Biochemist: The target is the ribonuclease VapC from Mesorhizobium, possibly a single domain of it, and the site combines helical surfaces with neighbouring loops. The binder is an antibody Fv.

The target sequence is: MSLFIDASAVVALLRPEPTAGELAARMDAHGGPFFISAIVRFETAMALARSKTPLPSPIQPAAVAKANAAVDRFVQDLGIGEVLISAEVGRLAIEAARSYGKGVDSPAQLNMGDCFSYACCKAYNLALLYTGQDFKKTDIG

The starting Fv is: VH: QVQLQESGPGLVKPSQTLSLTCSFSGFSLDFIFLAIGWIRQPSGKGLEWLAYIKSDDKKAYNPSLKSRLTISKDTSKNQVSLKITSVTAADTAVYFCARLVQGFFNYWGQGTLVTVSS VL: DIQMTQSTSSLSASVGDRVTITCRASQRIDNRLAWYQQKPGKAVKLLIYYANMLYSGVPSRFSGSGSGTDYTLTISSLQQEDFATYFCQQAYSSSLTFGQGTKLEIK

In silico complex, binder last:
């Protein structure tokens, strides 16, 4: 089963965070191919740019450009494919929000990005790579 | 942007040690997925993988040549080196370094010719 | 070691032709296969990885297919710049191996 990489894992690899080595070993053992969505790209770029600019300061446009370039290099270096955010993915993301969403106070507490990562995994029959608590209380965690 | 360049002696006498250096730019070998590998091609022949070294210093060698190969890196200089001991005419080839990700070589140097001759 | 065999060493074709180049592994390799293009005086280029994924910047006339032990590179409409030598390579084991190459020449 091919692997979808959630933004939590991409951020952990690129900052890097202490979990980067474990995530890399897991990806190496899986062997690919690997996939992201446009939403994972967006969330990762924004998280990387924010990490260089602690609140409450506004993120500089140049930091966003640098973060996007880092995501581009990561995608190219690992040969990561991109899956589409289709109408079906949108419907599945709403179902994920209903079952696991922060907005319905589910124990899983999925935010919007999490719901779309979940939906991509369901729509395209992909396994999920993530870090932290994001998906532990879901059927794909 | 991403560039790799090989340098070597050009000419080496039999039984000597061949030393090669790969200098690279546009990336750092401290990203945990990256490696640098060496591949050679004798004139008019195919490609033969020699070795690679990962950012975490893990190494792999072609089993048929392992006893003669040593790969090392200097991350501060963005360089990877390969040594081949006890060379013979069979080691005459163009030598390439290339960046390795998940077992695939996505950027290659131009190659450097090494001739083993008395 | 996993042996990679390109049974055709040389292939002649004309601009506009559809060309296929084959590669066989000595065992199953789970689509862990790449295709490379080599031209004299130029850096070797990665074309295809994971058997069928097109590398960034590679023209869409290139495609890869196959599974198990048998893999194919296809050029759908040959261009003048496509005359080169093509190599397959497996990444299933840590002992990386290449096919012998297929030289694509002008007919």
């Amino acid at each position: 089963m091919s692997l979808f990489i959630d933004a939590s894992a991409v951020v952990a690899l690129l900052r890097p965070e202490p979990t980067a080595g474990e995530l890399a070993a897991r990806m190496d053992a899986h062997g690919g191919p690997f996939f992201i969505s446009a939403i994972v790209r967006f969330e990762t770029a924004m998280a990387l740019a924010r990490s260089k600019t602690p609140l409450p300061s506004p993120i500089q446009p140049a930091a966003v450009a640098k973060a996007n370039a880092a995501v581009d290099r990561f995608v190219q270096d690992l040969g990561i494919g991109e899956v589409l955010i289709s109408a079906e993915v949108g419907r599945l993301a709403i179902e994920a929000a209903r079952s696991y969403g922060k907005g319905v106070d589910s124990p899983a507490q999925l935010n919007m990005g999490d719901c779309f990562s979940y939906a991509c995994c369901k729509a395209y029959n992909l396994a999920l790579l993530y870090t932290g608590q994001d998906f532990k209380k879901t059927d794909i965690g | 942007q991403v560039q790799l360049q090989e340098s070597g002696p050009g000419l080496v006498k039999p039984s000597q040690t061949l030393s090669l250096t790969c200098s690279f730019s546009g990336f750092s070998l401290d990203f945990i997925f990256l490696a640098i590998g060496w591949i050679r091609q004798p004139s008019g022949k195919g490609l033969e993988w020699l070795a690679y070294i990962k950012s975490d210093d893990k190494k792999a060698y072609n089993p048929s040549l392992k006893s003669r190969l040593t790969i090392s890196k200097d991350t501060s200089k963005n360089q990877v080196s390969l040594k081949i001991t006890s060379v013979t005419a069979a080691d005459t080839a163009v030598y390439f370094c290339a960046r390795l990700v998940q077992g695939f070589f996505n950027y290659w140097g131009q190659g450097t010719l090494v001739t083993v001759s008395s | 070691d996993i042996q990679m065999t390109q049974s055709t060493s040389s292939l002649s074709a004309s601009v506009g032709d559809r060309v296929t180049i084959t590669c066989r592994a000595s065992q199953r390799i789970d689509n862990r296969l790449a295709w490379y293009q080599q031209k004299p005086g130029k850096a070797v280029k990665l074309l295809i990885y994971y058997a069928n994924m097109l590398y960034s910047g590679v023209p869409s006339r290139f495609s890869g297919s196959g599974s198990g032990t048998d893999y194919t590179l296809t050029i759908s409409s040959l261009q003048q710049e496509d005359f080169a030598t093509y190599f397959c390579q497996q990444a299933y084991s840590s002992s990386l191996t290449f096919g012998q190459g297929t030289k694509l020449e002008i007919k």

How do they meet?

Structural biologist: All the structures and binding outcomes here come from computation, with nothing measured. Numbering is sequential along each chain; H: and L: mark the antibody's heavy and light chains, and target residues have no prefix. The heavy chain covers a hydrophobic patch including Leu13, Ala24, Met27 and Leu78, while H:Arg99 forms a salt bridge with Asp77. The light chain meets the loops around Gly31 and Gly79.

Biochemist: With that as the working design, what does H:p.Phe33Val do?

Structural biologist: H:Phe33, in CDR-H1, rests against Leu13, Ala24, Met27 and Leu78. With valine, computed binding is about the same. Valine keeps only Ala24 and Leu78, while H:Arg99 and H:Asn106 gain contacts with Asp77, which may offset the loss. The working design keeps phenylalanine.

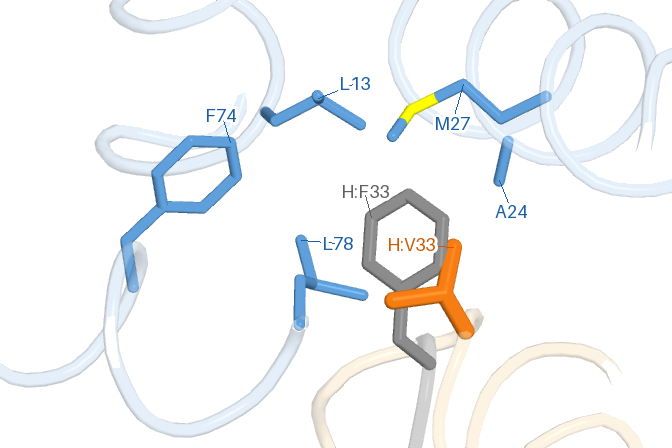
H:p.Phe33Val, with the old side chain gray, the new one orange, and target Leu13, Ala24, Met27, Phe74 and Leu78 blue. These views use one predicted model apiece and draw its polar contacts as dashes; the discussion ignores those that don't recur across predictions.

Biochemist: What about L:p.Arg32Leu, in CDR-L1?

Structural biologist: The arginine lies against Gly31, and this replacement is expected to hurt. Leucine finds no lasting contact, and L:Tyr50 loses its packing and backbone hydrogen bond with Gly31. The arginine may help position that tyrosine on the loop.

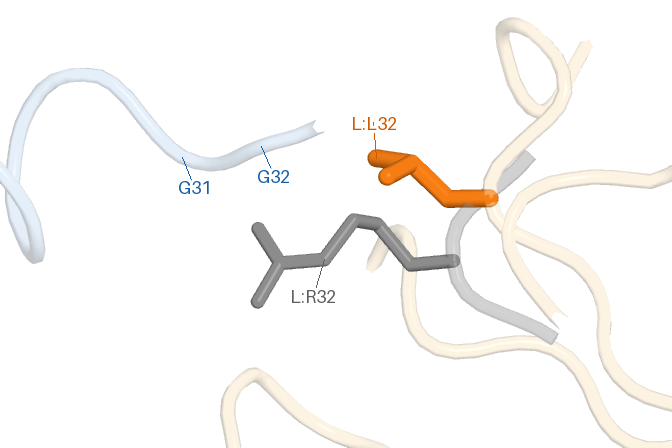
L:p.Arg32Leu beside target Gly31 and Gly32.

Biochemist: And replacing that tyrosine, with L:p.Tyr50Asp?

Structural biologist: This CDR-L2 residue covers Gly31, Gly32 and Pro33 and hydrogen-bonds to the Gly31 backbone. Computed binding goes down sharply. No reliable bound arrangement emerges, so I can only infer that a short, charged side chain is a poor substitute for a broad ring here.

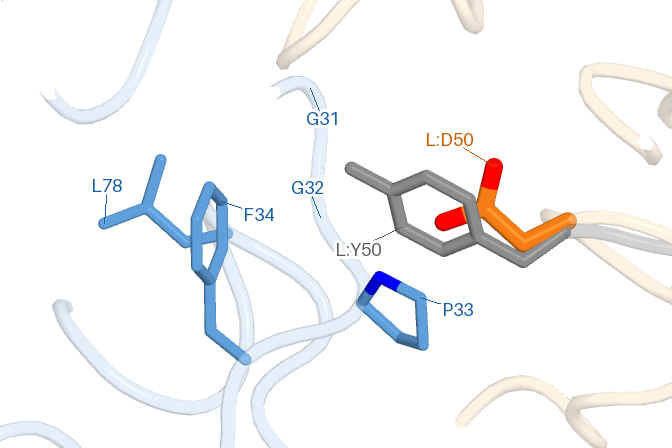
L:p.Tyr50Asp laid onto the working design's pose, near target Gly31, Gly32 and Pro33.

Biochemist: How does H:p.Lys54Tyr fare?

Structural biologist: H:Lys54, in CDR-H2, only grazes Asp28. The modelled interface deteriorates greatly, and the antibody's placement becomes uncertain. Opposite charges attract without close packing, so the lysine may matter more than its slight contact suggests.

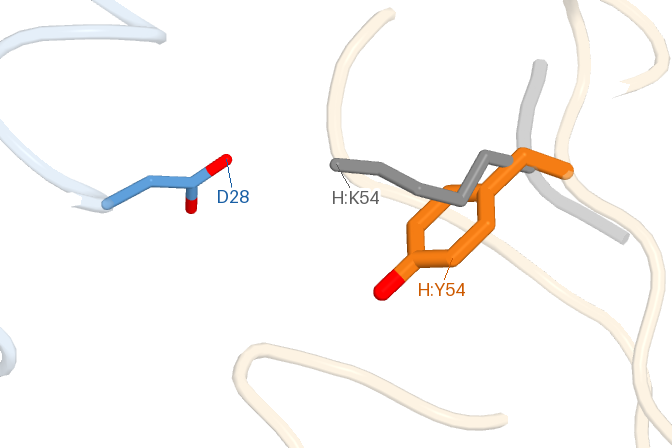
H:p.Lys54Tyr beside target Asp28.

Biochemist: What happens with H:p.Phe33Gly?

Structural biologist: That removes the ring contacting Leu13, Ala24, Met27 and Leu78, and computed binding goes far down. There is no dependable pose to inspect. Unlike valine, glycine offers no side chain to cover the patch, and it may also loosen the antibody loop.

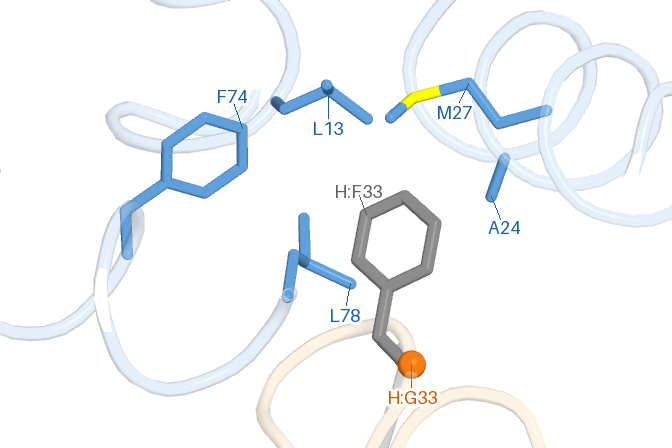
H:p.Phe33Gly laid onto the working design's pose, near target Leu13, Ala24, Met27 and Leu78.

Biochemist: And L:p.Ser56Asn, in CDR-L2?

Structural biologist: The serine has no persistent contact with the target. Computed binding is essentially unchanged, and serine stays. Asparagine finds no partner either, which probably explains why this neutral, polar exchange is tolerated.

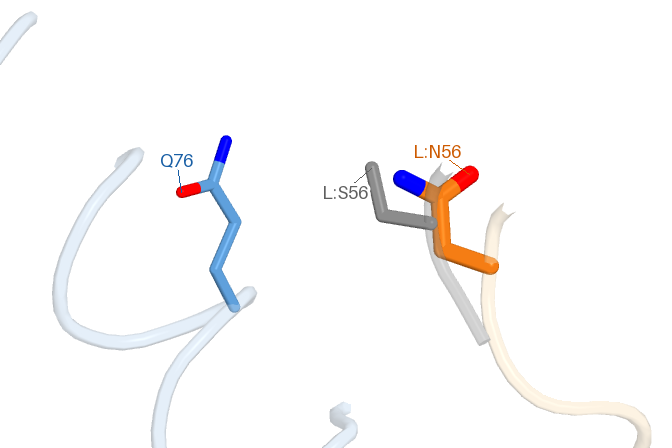
L:p.Ser56Asn with target Gln76.

Biochemist: How does the candidate with L:p.Arg32His compare?

Structural biologist: It again replaces the arginine resting on Gly31, and the modelled interface deteriorates. Histidine merely brushes His30, Gly31 and Gly32, although H:Gln102 gains packing against Leu78. Both histidine and leucine may lack the reach that arginine brings to this loop.

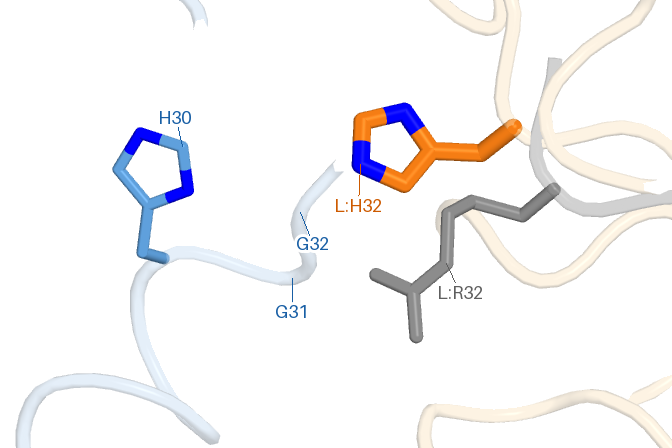
L:p.Arg32His beside target His30, Gly31 and Gly32.

Biochemist: What of L:p.Met53Leu?

Structural biologist: This CDR-L2 methionine lightly touches Pro33, Gly79 and Gly81. Leucine is expected to hurt. Only a faint contact with Pro33 remains, so perhaps the flexible, unbranched methionine spans the two target loops more easily.

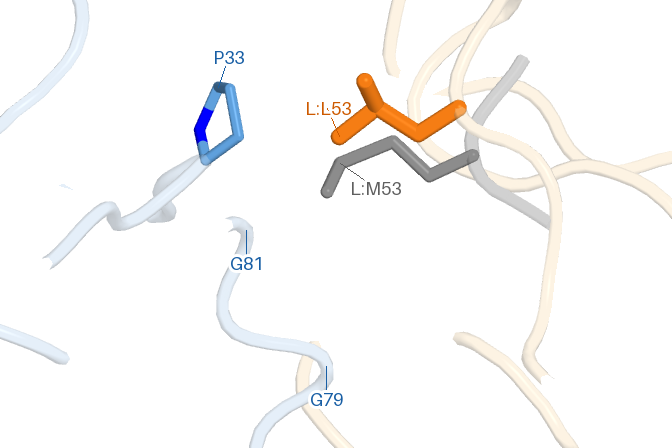
L:p.Met53Leu with target Pro33, Gly79 and Gly81.

Biochemist: What does L:p.Tyr50Leu give?

Structural biologist: The tyrosine spans Gly31 to Pro33 and bonds to the Gly31 backbone. With leucine, computed binding goes down, though less than with aspartate. Packing against Gly32 and Pro33 survives, but the Gly31 contacts disappear and H:Gln102 comes off Phe34. A hydrophobic side chain seems to do part of the tyrosine's job.

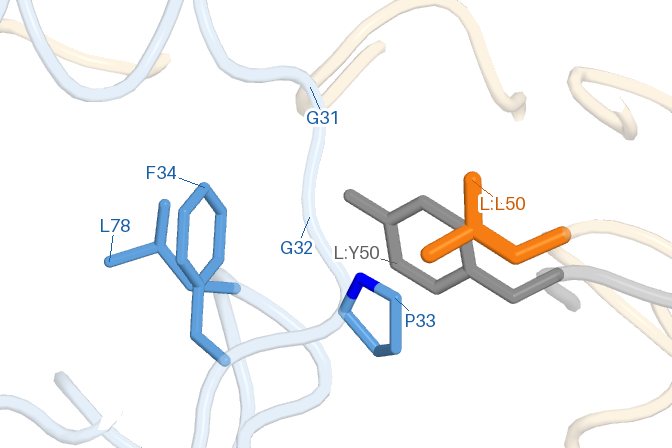
L:p.Tyr50Leu with target Gly31, Gly32, Pro33 and Phe34.

Biochemist: And L:p.Tyr50Gln?

Structural biologist: The same packing and hydrogen bond are at stake. Here the modelled interface deteriorates severely, with no trustworthy placement. Glutamine can form hydrogen bonds, so that ability alone apparently cannot replace the ring.

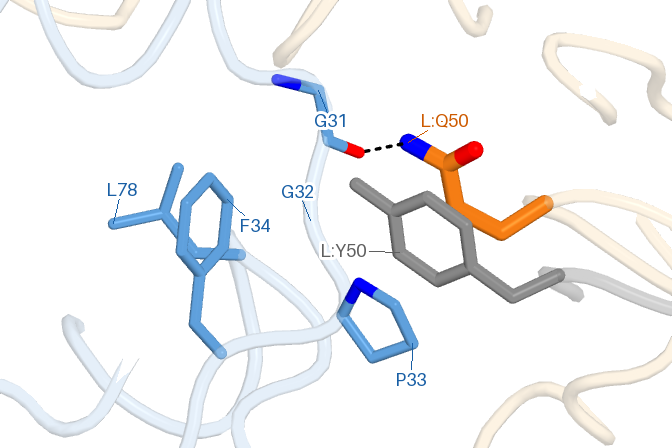
L:p.Tyr50Gln near target Gly31, Gly32 and Pro33.

Biochemist: What about L:p.Tyr50Gly?

Structural biologist: The whole side chain lying over Gly31, Gly32 and Pro33 is removed. This is expected to hurt badly, and the prediction settles on no clear complex. That fits a need for substantial nonpolar surface here. The working design is still the starting Fv.

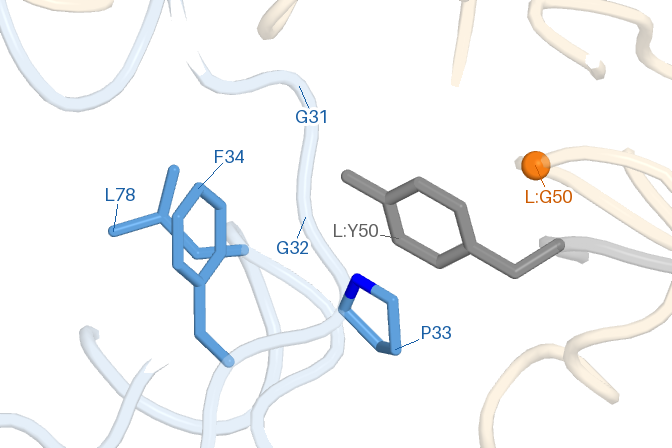
L:p.Tyr50Gly near target Gly31, Gly32 and Pro33.

Biochemist: How does H:p.Lys54Asp come out?

Structural biologist: It reverses the charge of the residue skimming Asp28. Computed binding goes down steeply, leaving the pose unresolved. Repulsion from Asp28 is plausible, but neutral tyrosine also does badly, so losing the positive charge may be the shared cause.

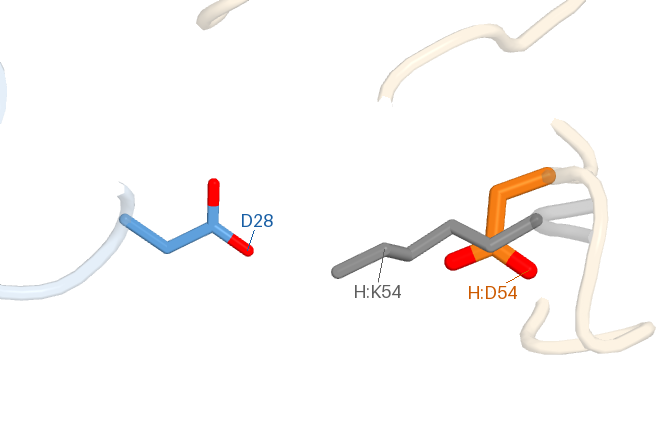
H:p.Lys54Asp beside target Asp28.

Biochemist: And H:p.Asn106Gln, in CDR-H3?

Structural biologist: The asparagine makes only glancing contact with Gln76 and Asp77. Computed binding goes up greatly, and this candidate becomes the working design. Glutamine hydrogen-bonds to the Asp77 backbone, probably because its extra methylene gives the amide better reach. Elsewhere, H:Gln102 gains a hydrogen bond to Asp28 and packing against Gly31, while H:Val101 loses its packing against Asp77.

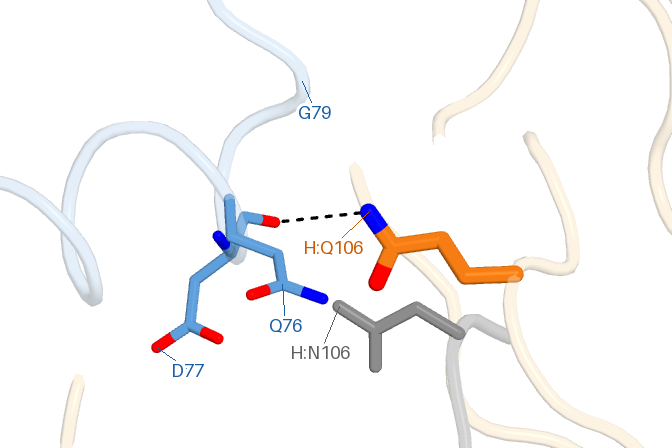
H:p.Asn106Gln with target Gln76, Asp77 and Gly79.

Biochemist: On that background, what does H:p.Ile32Asn do?

Structural biologist: This CDR-H1 isoleucine sits against Ala24. The modelled interface holds about level, so isoleucine is retained. Asparagine just skims Ala24, Ala25 and Asp28; H:Phe31 loses packing with Phe74 and Leu78, and H:Arg99 gains it with Asp77. Those shifts may roughly cancel.

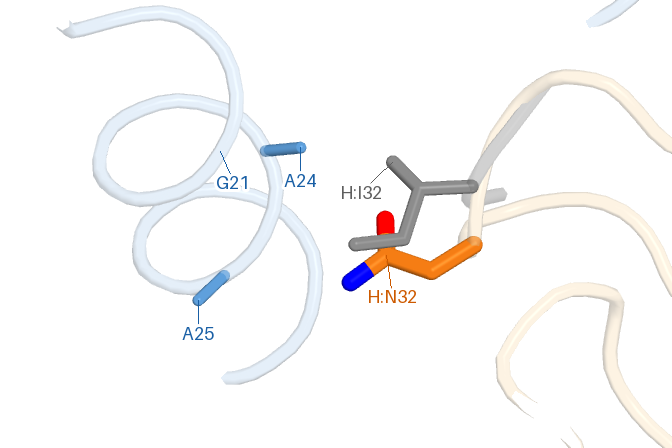
H:p.Ile32Asn near target Gly21, Ala24 and Ala25.

Biochemist: How about H:p.Phe33Leu?

Structural biologist: In the working design, the ring contacts Ala24, Met27 and Leu78. The modelled interface improves, and leucine is carried forward. It nestles against Ala24, Met27, Asp28 and Phe34. H:Phe31 trades Phe74 for Ala24, H:Arg99 packs against Asp77, and H:Gln102 bonds to the Gly32 backbone, while L:Tyr50 loses its bond to Gly31. Leucine may fill the space better than valine or glycine while letting its neighbours settle more easily than the ring does.

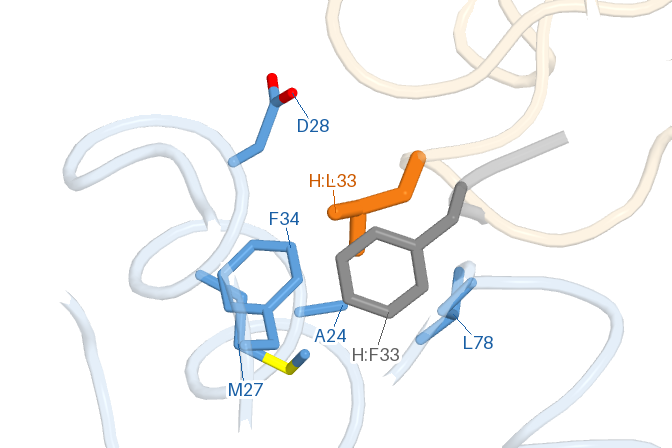
H:p.Phe33Leu among target Ala24, Met27, Asp28, Phe34 and Leu78.

Biochemist: What does L:p.Tyr55Trp do?

Structural biologist: This CDR-L2 tyrosine brushes Gln76. Tryptophan is expected to help, and it joins the working design. It touches Gln76 and Gly79 only lightly, but hydrogen bonds appear between the H:Gly26 backbone and Arg73, and between H:Gln102 and the Asp28 backbone. Its own contacts hardly explain the gain; the larger ring might adjust how the Fv sits.

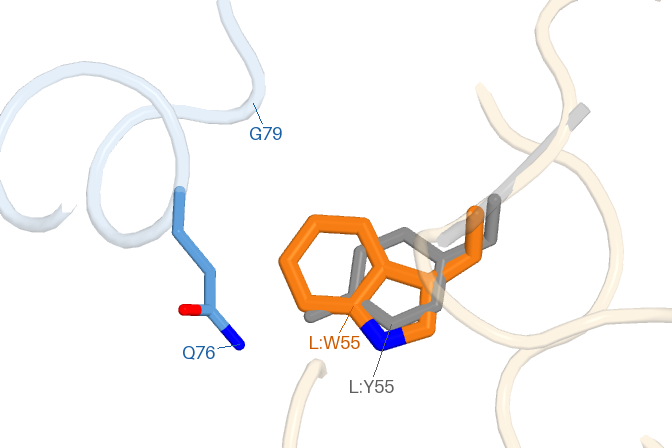
L:p.Tyr55Trp beside target Gln76 and Gly79.

Biochemist: And L:p.Ser56Glu?

Structural biologist: The serine now just reaches Gln76. With glutamate, computed binding goes down, so serine stays. Glutamate's contact with Gln76 is also slight, but H:Tyr107 loses its hydrogen bond to that residue. Since asparagine is tolerated in the starting Fv, the added charge or length may be responsible.

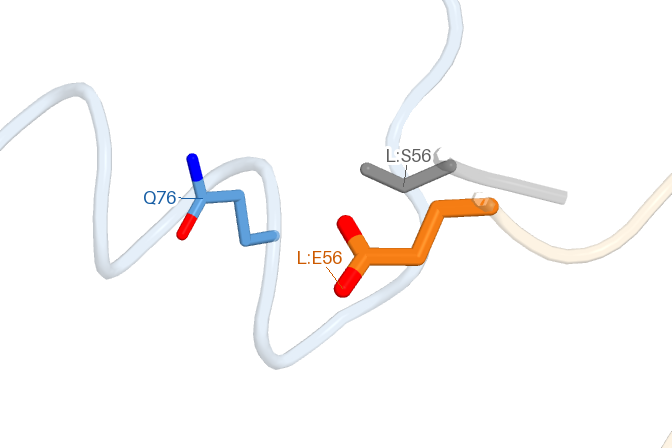
L:p.Ser56Glu beside target Gln76.

Biochemist: Which candidate ranks highest overall?

Structural biologist: The one combining H:p.Asn106Gln, H:p.Phe33Leu and L:p.Tyr55Trp. Its computed binding is far above that of the starting Fv, and its interface is predicted with confidence.

Its sequence is: VH: QVQLQESGPGLVKPSQTLSLTCSFSGFSLDFILLAIGWIRQPSGKGLEWLAYIKSDDKKAYNPSLKSRLTISKDTSKNQVSLKITSVTAADTAVYFCARLVQGFFQYWGQGTLVTVSS VL: DIQMTQSTSSLSASVGDRVTITCRASQRIDNRLAWYQQKPGKAVKLLIYYANMLWSGVPSRFSGSGSGTDYTLTISSLQQEDFATYFCQQAYSSSLTFGQGTKLEIK

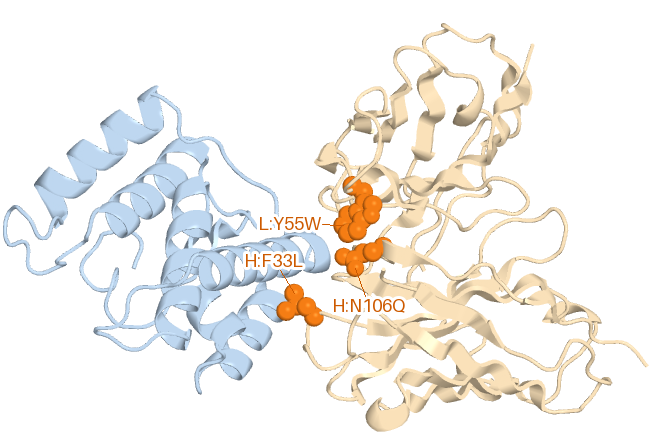
The whole final complex, with the target pale blue, the binder pale orange, and side chains that differ from the start as orange spheres.

Biochemist: So what does this target want from a binder?

Structural biologist: The predictions favor hydrophobic cover for the patch around Ala24, Met27 and Leu78, supplied by H:Phe31, H:Leu33 and H:Val101. At H:33, leucine does best, valine matches phenylalanine, and glycine should be avoided. Neighbouring H:Ile32 is less demanding, since it tolerates asparagine.

Around that patch, they favor polar side chains with enough reach. H:Lys54 and H:Arg99 form salt bridges with Asp28 and Asp77, respectively. H:Gln102 hydrogen-bonds to Asp28 and the Gly32 backbone, H:Gln106 to the Asp77 backbone, and H:Tyr107 to Gln76. Of these positions, only H:54 and H:106 are varied, so the case for the others rests on modelled contacts.

For the target's loops, the favored residues are L:Tyr50 lying over Gly32 and Pro33, the long L:Arg32 reaching the Gly32 backbone, and the flexible L:Met53 against Pro33 and Phe35. Framework L:Tyr49 holds Gly79, with a large aromatic preferred at L:55. The predictions argue against shortening L:Arg32 or L:Met53 and against glutamate at L:56. They argue more strongly against giving up the positive charge at H:54 or exchanging the L:Tyr50 ring for glycine, aspartate or glutamine.